Student: The target is a glutaredoxin domain-containing protein from Pseudomonadota: MRVALALLLGLSSMGLTAQDFFASPQTDTPIVADDPVPAAFRERLHEPKVVLFSASWCDYCKLVQRQLDAANIAYLNLDIETDPLGKELRPLFPGGDFVPVTIIGDGVIYGADPNRIIALARQ

The starting design is a 75-residue minibinder: MSEEKREELFKEFFEFLKKNVKPNISEKDARFLFRLMLKAIEEGNPDQFIMMQFPKPNKGYGEEYKKIKEKIKSQ

Predicted starting complex, target first:
């Protein structure tokens, strides 16, 4: 971009100086979900706020479960292979049989990201 | 990264998934997973925060996944 004075302002797309754009403190970054929850999911299952799709063979799911338990966050566990609701509802989300998938209110987090899950659950 | 480079990296990732995770994974699902991996790298959250599992992945798939991630990060 060759708008001479505006080129320095183009670095402000992250709201940081050029020297700080890789050093930004992550604690000031808003915590956001990966995707919105499909309306069909919440039409079928209004509560609870936190729902975890899991499977018995999934070690990363067990990590998320332990972190939610340690943080005293209530959640519904839906095993995608053994729970009828898990089998019914997992296909509403992309990624095939990949787990864990965590619903928090109207947001979805894919994979084992317990810190982000806990932060969104506490909002 | 250019669209051509992104497509080359996607094709490597798709072959990795077919070989190590699910031989008949759809391209749609593979592209979704690739997008998640790119987002994780961009946000500075490497594979330990975005690791997802399929039933019965090939043993040792983590090392191949790490190589693909490092290749993408170096772009």
């Amino acid at each position: 971009m060759r708008v001479a004075l505006a080129l320095l302002l183009g670095l402000s797309s992250m709201g940081l100086t050029a020297q700080d754009f890789f050093a930004s403190p992550q604690t000031d970054t808003p915590i956001v979900a990966d995707d919105p929850v499909p309306a069909a999911f919440r039409e079928r299952l209004h509560e609870p706020k936190v729902v975890l799709f899991s499977a018995s063979w999934c070690d990363y799911c067990k990590l998320v479960q332990r972190q939610l338990d340690a943080a005293n966050i209530a959640y519904l566990n839906l095993d995608i292979e053994t729970d009828p609701l898990g089998k019914e509802l997992r296909p509403l989300f992309p990624g095939g049989d990949f787990v864990p998938v965590t619903i928090i209110g109207d947001g979805v987090i894919y994979g084992a990201d317990p810190n982000r899950i806990i932060a969104l659950a506490r909002q | 990264m250019s669209e051509e480079k992104r497509e080359e990296l996607f094709k490597e990732f798709f072959e990795f998934l077919k070989k190590n995770v699910k031989p008949n994974i759809s391209e749609k699902d593979a592209r979704f997973l690739f997008r998640l991996m790119l987002k994780a790298i961009e946000e500075g959250n490497p594979d330990q925060f975005i690791m997802m599992q399929f039933p019965k992945p090939n043993k040792g798939y983590g090392e191949e996944y790490k190589k693909i991630k490092e290749k993408i990060k170096s772009q």

Where do they meet?

Tutor: The binder's second helix lies against target Pro94, Gly95, Phe98 and Tyr110, while its Arg35 and Lys39 pair with target Asp35 and Asp34. A binder loop, Met51 to Pro55, runs past target Ala112, Tyr60, Val99, Phe98 and Trp57. These structures and every change in binding are computed, not measured. Each trial mutates the current lead, the best binder so far, and is compared with it.

Student: Is binding lost with p.Gln53His/p.Phe54Tyr?

Tutor: No, it's predicted to be preserved. In the binder loop, Gln53 hydrogen-bonds to the backbone of target Asp59 and Tyr60. Histidine gives that up but keeps contact with target Trp57 and the main-chain bond to Val99. Binder Tyr54 leaves target Asp97 and Phe98 and only grazes Trp57. The contacts don't explain why these losses cost so little.

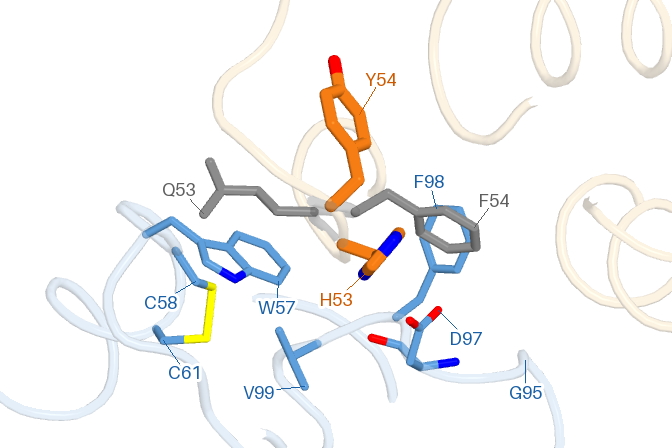
Binder p.Gln53His/p.Phe54Tyr, with old side chains gray, new ones orange, and target residues including Trp57, Phe98 and Val99 blue. In every panel, a dashed line is a polar contact in that particular model; the discussion ignores those that don't recur across predictions.

Student: Can I order p.Lys22Phe/p.Leu36His without worrying about losing binding?

Tutor: No, binding likely drops. Binder Lys22, in a loop, skims target Asp97, and Leu36, in the binder's second helix, rests on target Tyr110. Polar histidine may suit that ring less well than leucine, but the variant has no reliable modelled placement, and neither mutation can be blamed alone.

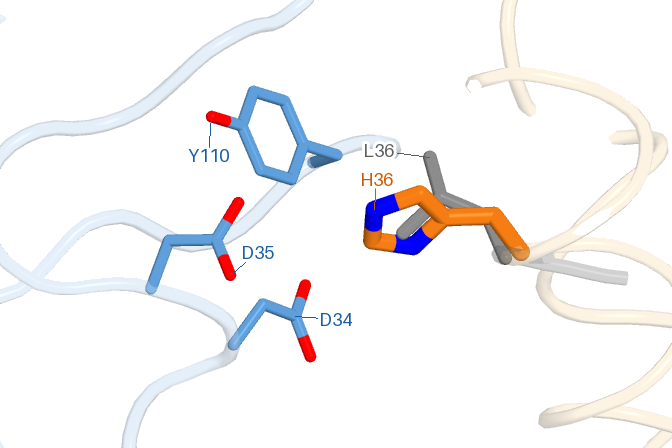
Binder p.Leu36His with target Asp34, Asp35 and Tyr110.

Student: Is p.Met52Leu expected to enhance or reduce affinity?

Tutor: It's expected to do neither. This loop methionine touches target Phe98, Tyr110 and Gly111. The shorter, branched leucine keeps Tyr110 and Gly111 but loses Phe98 as the binder shifts. Another hydrophobic side chain seems adequate here.

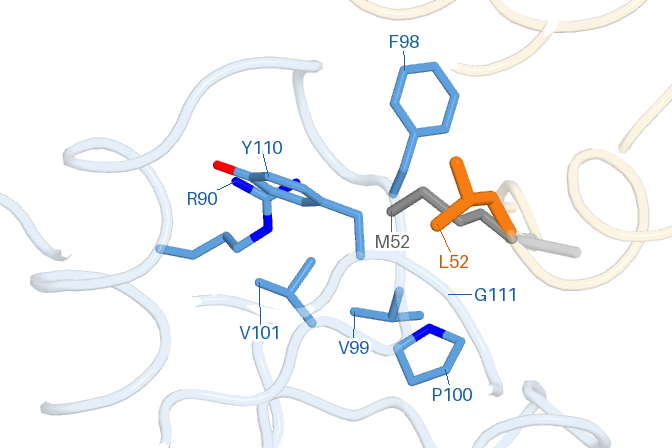
Binder p.Met52Leu with target Phe98, Tyr110 and Gly111.

Student: Would you classify binding with p.Phe54Leu as increased, decreased or unchanged?

Tutor: Unchanged, by prediction. Leucine at this loop position loses contact with target Asp97 but still leans on Phe98. That suggests an aliphatic side chain can stand in for the ring, at least in the starting design.

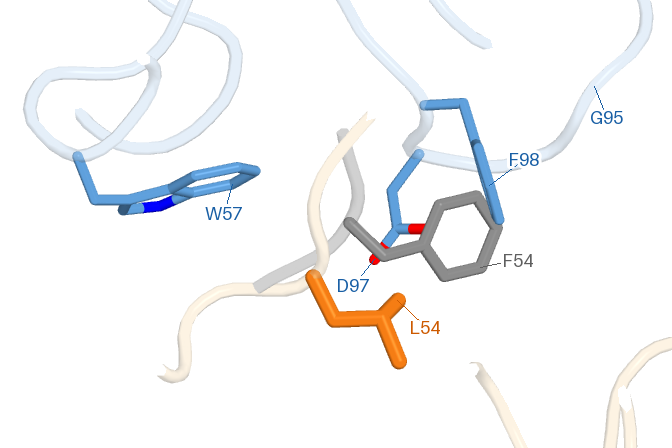
Binder p.Phe54Leu with target Asp97 and Phe98.

Student: What does p.Phe49His/p.Pro55Glu do to target engagement?

Tutor: Probably nothing overall. In the binder loop, Phe49 hardly reaches the target, whereas His49 hydrogen-bonds to target Asp113 and, backbone to backbone, to Ala112. Binder Glu55 adds a hydrogen bond from its backbone to target Trp57 but brings negative charge near target Glu81. Repulsion may offset the new bonds.

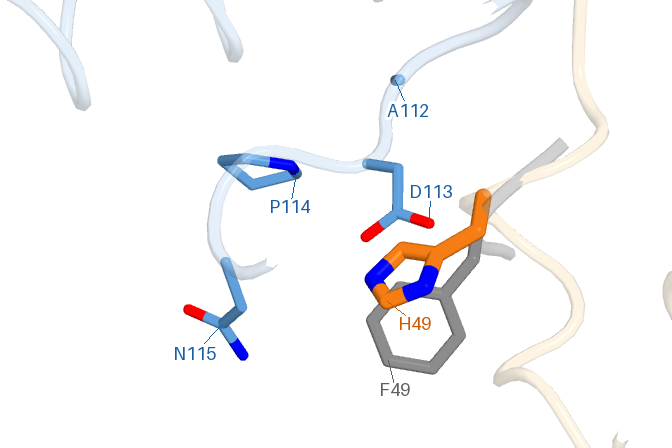
Binder p.Phe49His with target Ala112 and Asp113.

Student: How does p.Ile50Thr fare against the current lead?

Tutor: About equally, in the predictions. This loop isoleucine has no lasting contact with the target, and threonine merely brushes target Tyr110, Gly111 and Ala112. Binder Lys39 also comes near the like-charged target Arg116. Position 50 seems too peripheral for this swap to matter.

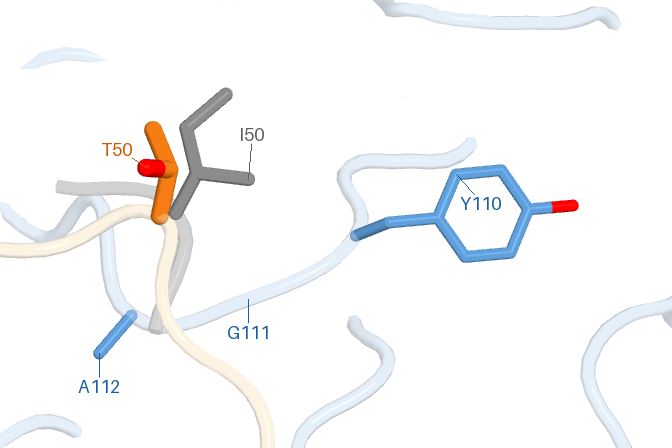
Binder p.Ile50Thr with target Tyr110, Gly111 and Ala112.

Student: Is binding lost with p.Arg35Ser/p.Gln53Tyr?

Tutor: No, it's computed to be preserved. Serine removes the second helix's salt bridge to target Asp35. Binder Tyr53 touches only target Trp57, giving up glutamine's hydrogen bonds to the target backbone at Asp59, Tyr60 and Val99. The contacts don't account for this tolerance, which warns against assuming that every polar contact is essential. The starting design remains the current lead.

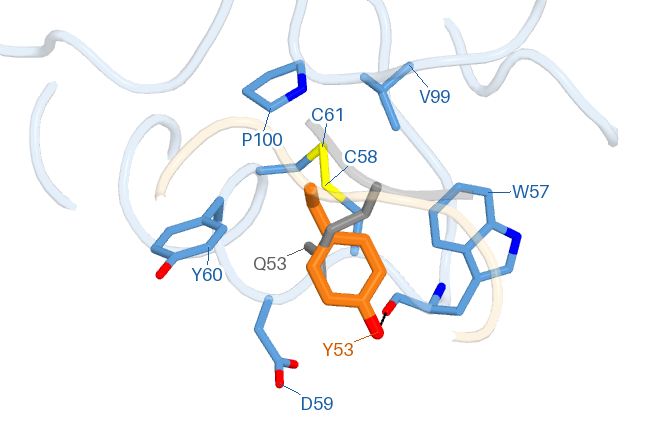
Binder p.Gln53Tyr with target Trp57, Asp59, Tyr60 and Val99.

Student: Can I order p.Met51Thr without fear of losing binding?

Tutor: Yes, predicted binding improves greatly, and this becomes the current lead. The loop methionine lies against target Tyr60 and bonds to Ala112 backbone to backbone. Threonine nestles against both residues, and its side chain hydrogen-bonds to the Ala112 backbone. A short side chain offering both a methyl and a hydroxyl plausibly fits this spot more closely. Elsewhere, binder Phe32 gains contact with target Phe98, and binder Gln53 leaves target Trp57.

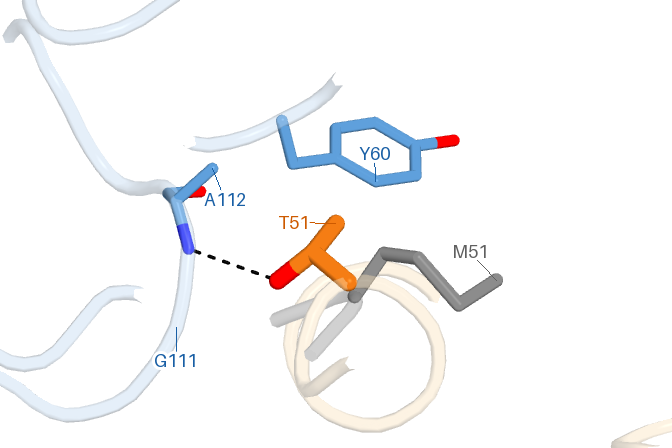
Binder p.Met51Thr with target Tyr60, Gly111 and Ala112.

Student: Is p.Thr51Tyr/p.Phe54Pro expected to enhance or reduce affinity?

Tutor: It's expected to reduce it. Binder Tyr51 covers target Tyr60, Gly111 and Ala112, but its bond to Ala112 reverts to the main chain. Binder Pro54 still touches target Phe98. The binder shifts, drawing its Val21, Lys22 and Ile25 onto that ring while its Phe32 leaves. The new contacts apparently don't repay what is lost, though this trial can't separate the mutations.

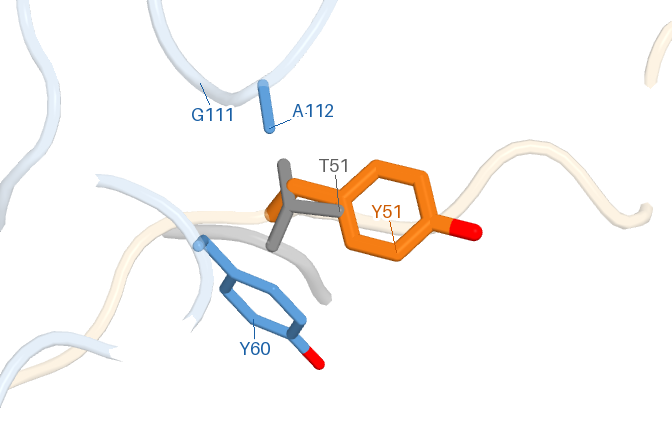
Binder p.Thr51Tyr with target Tyr60, Gly111 and Ala112.

Student: What do you predict for target engagement with p.Lys39Asp?

Tutor: Probably weaker engagement. This lysine in the second helix forms a salt bridge with target Asp34, despite lying near target Arg116. Aspartate is shorter and oppositely charged, and finds no stable partner. Losing the bridge is the likely cost.

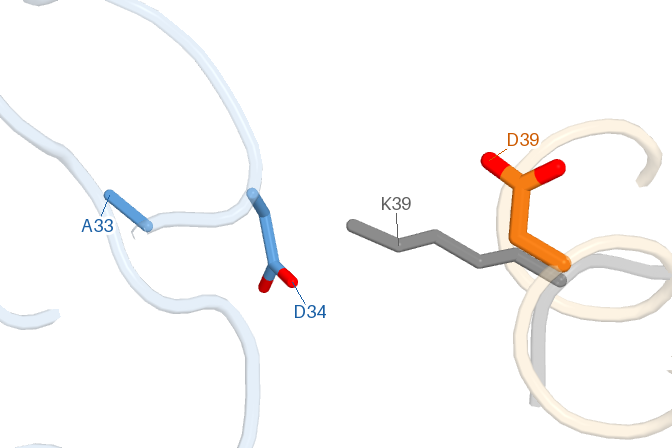
Binder p.Lys39Asp with target Ala33 and Asp34.

Student: How does p.Phe32Tyr compare with the current lead?

Tutor: It's predicted to fare worse. From the second helix, binder Phe32 sits among target Pro94, Gly95, Phe98 and Tyr110. Tyrosine adds hydrogen bonds to target Asp35 and Tyr110 but loses Phe98, and binder Gln48 loses its bond to the target Tyr110 backbone. A hydroxyl must shed water to enter an interface, so its new bonds may not pay for the disturbed packing.

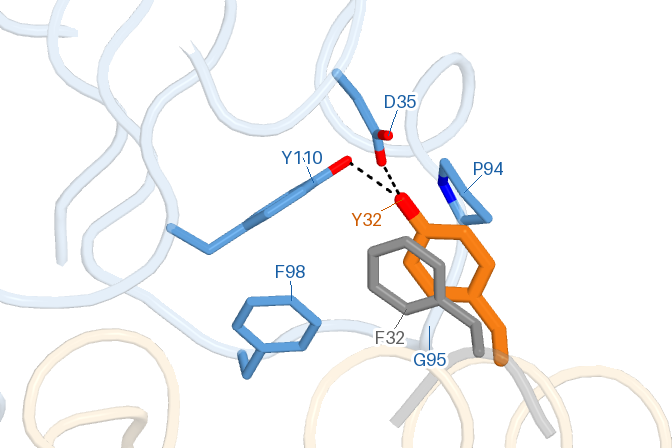
Binder p.Phe32Tyr with target Asp35, Pro94, Phe98 and Tyr110.

Student: Is binding lost with p.Thr51Tyr alone?

Tutor: Yes, predicted binding declines sharply. Tyrosine still touches target Tyr60 and Ala112 but, like methionine, bonds to Ala112 only through its main chain. Binder Gln48 again loses its bond to target Tyr110. Together, the variants at this position suggest that a small side chain with a hydroxyl close to the backbone is what counts.

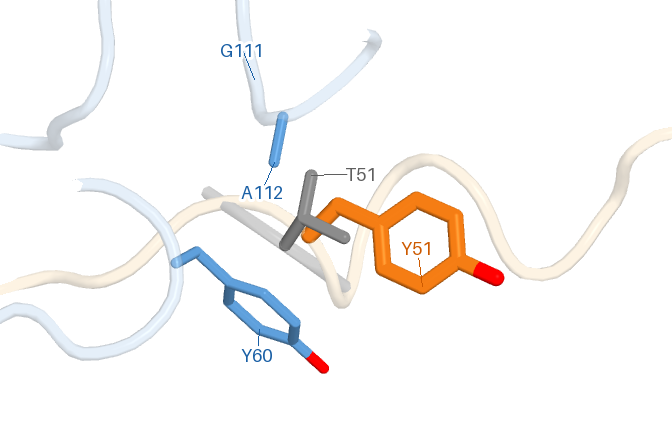
Binder p.Thr51Tyr beside target Tyr60, Gly111 and Ala112.

Student: Can I order p.Met52Leu/p.Phe54His without risking binding?

Tutor: No, binding likely drops. In the binder loop, Leu52 keeps target Phe98 and Tyr110 and adds Gly111, while binder His54 stays on target Phe98 and hydrogen-bonds to Asp97. However, binder Phe32 leaves target Phe98 as binder Val21 arrives, and binder Gln48 loses its hydrogen bond. Poorer packing around the target's ring may be responsible.

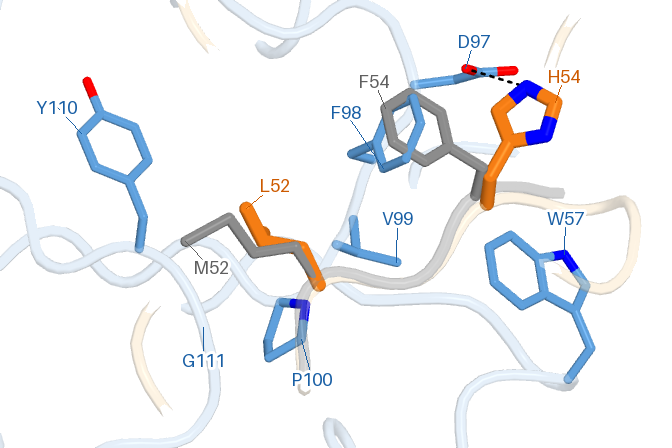
Binder p.Met52Leu/p.Phe54His with target Asp97, Phe98, Tyr110 and Gly111.

Student: Should I expect p.Lys39Tyr to enhance or reduce affinity?

Tutor: Expect a reduction. The helix loses its salt bridge to target Asp34, and tyrosine only grazes target Ile31 and Arg116. The binder also shifts, costing its Asp29 a hydrogen bond to target Gly95. Both an acidic and an aromatic replacement fall short, which points to a role for positive charge here.

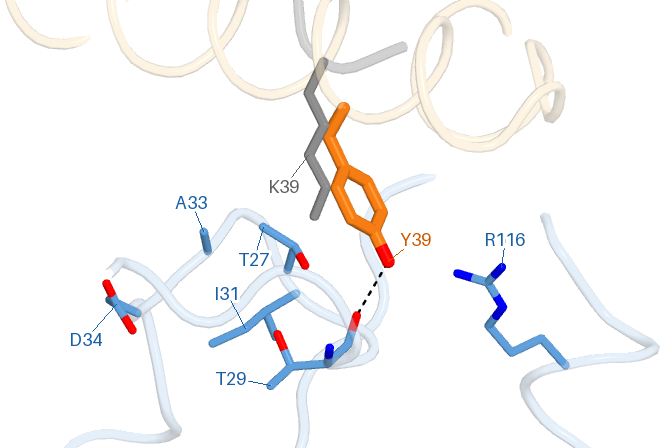
Binder p.Lys39Tyr with target Ile31, Asp34 and Arg116.

Student: What is the consequence of p.Gln48Leu/p.Lys73Leu for target engagement?

Tutor: Probably stronger engagement, and both mutations join Thr51 in the current lead. Loop position 48 trades a hydrogen bond to the target Tyr110 backbone for leucine's contact with target Gly111, and binder Met52 leaves Tyr110. Position 73, in the binder's third helix, has no persistent target contact before or after. Nonpolar packing by Leu48 is a tempting explanation, but neither mutation is tested alone.

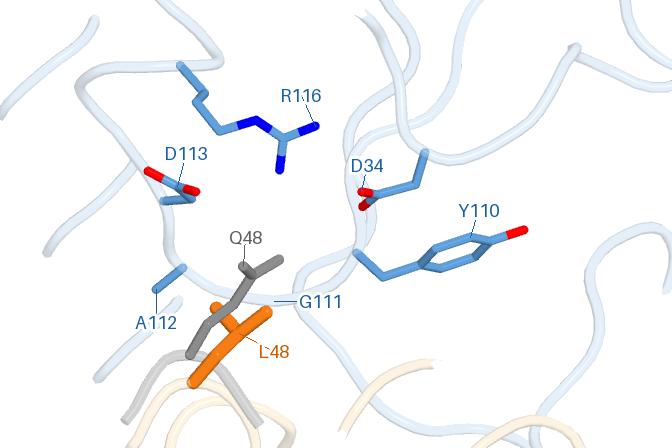
Binder p.Gln48Leu with target Tyr110, Gly111 and Asp113.

Student: How does p.Lys39Arg/p.Met52Leu fare against the current lead?

Tutor: It fares worse, by prediction. Binder Arg39 keeps the salt bridge to target Asp34 and also bonds to its backbone, while binder Leu52 adds target Tyr110 and Gly111 to Phe98. Elsewhere, binder Lys22 loses the current lead's salt bridge to target Asp97, and binder Asp29 its bond to target Gly96. Those losses may outweigh the local gains, though it's unclear which mutation causes them.

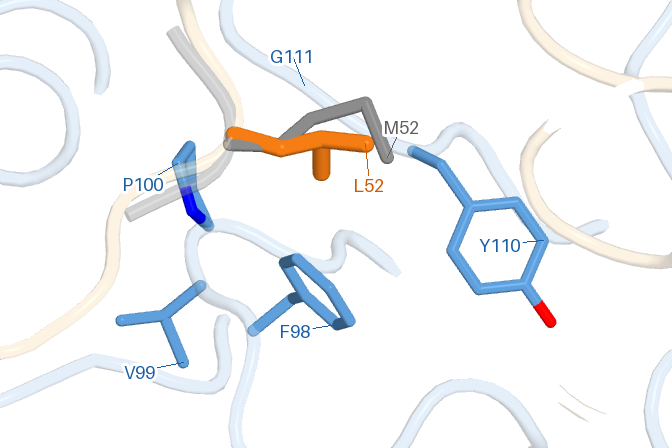
Binder p.Met52Leu with target Phe98, Tyr110 and Gly111.

Student: Is binding lost with p.Met52Leu/p.Phe54His on this lead?

Tutor: Yes, computed binding declines steeply. Binder Leu52 gains target Tyr110 and Gly111, and binder His54 again bonds to target Asp97. But the second helix loses ground: its Asp29, Phe32 and Leu33 part from target Gly96, Phe98 and Gly95, respectively. Changes in the loop seem to carry over to the helix.

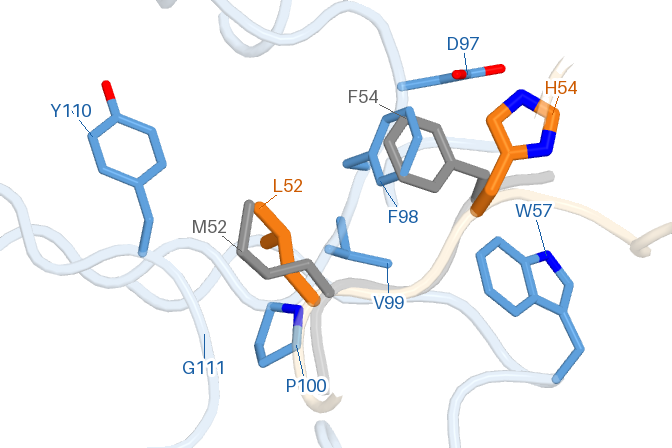
Binder p.Met52Leu/p.Phe54His beside target Asp97, Phe98 and Tyr110.

Student: Can I order p.Phe54His alone without worrying about binding?

Tutor: No, binding likely drops a long way. Histidine still touches target Phe98, but the binder shifts, and its Phe32, Leu33 and Pro55 lose target Phe98, Gly95 and Asp97, respectively. This mutation is therefore enough for a large predicted loss without Leu52. Since leucine and tyrosine are tolerated in the starting design, histidine may simply be too polar to hold this cluster together.

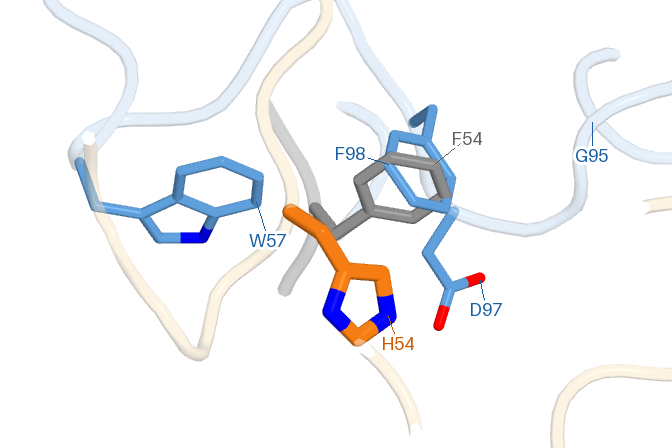
Binder p.Phe54His with target Gly95, Asp97 and Phe98.

Student: Which design is best overall?

Tutor: The one carrying p.Gln48Leu/p.Met51Thr/p.Lys73Leu, which has a confidently modelled interface and is predicted to bind far better than the start: MSEEKREELFKEFFEFLKKNVKPNISEKDARFLFRLMLKAIEEGNPDLFITMQFPKPNKGYGEEYKKIKEKILSQ

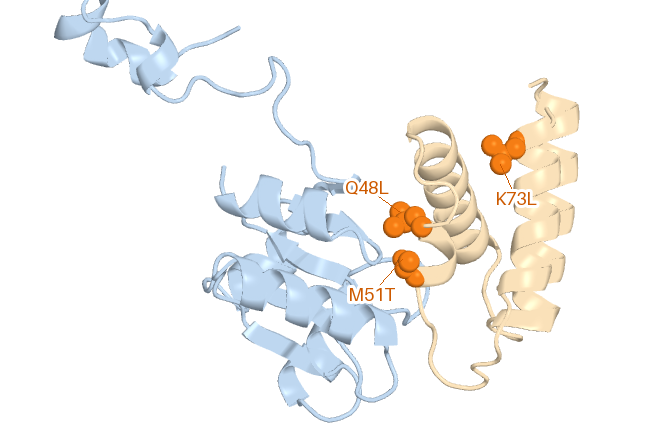
The whole final complex, with the target pale blue, the binder pale orange and the side chains that differ from the start as orange spheres.

Student: What does this target want from a binder?

Tutor: Most clearly, the predictions favor threonine at binder position 51, tucked against target Tyr60 and bonded to the Ala112 backbone. They favor hydrophobic cover for target Phe98 from binder Phe32, Leu33, Met52 and Phe54, and a lysine at binder position 39 facing target Asp34. Binder Leu48, beside target Gly111, is favored together with Leu73. Binder positions 35, 49, 50, 53 and 55 look more forgiving, at least in the starting design.

The predictions argue against tyrosine at binder position 51 or 32, histidine at 54, and removing the positive charge at 39. They also caution against gaining a local hydrogen bond at the expense of the binder's fit around the target loop from Gly95 to Phe98.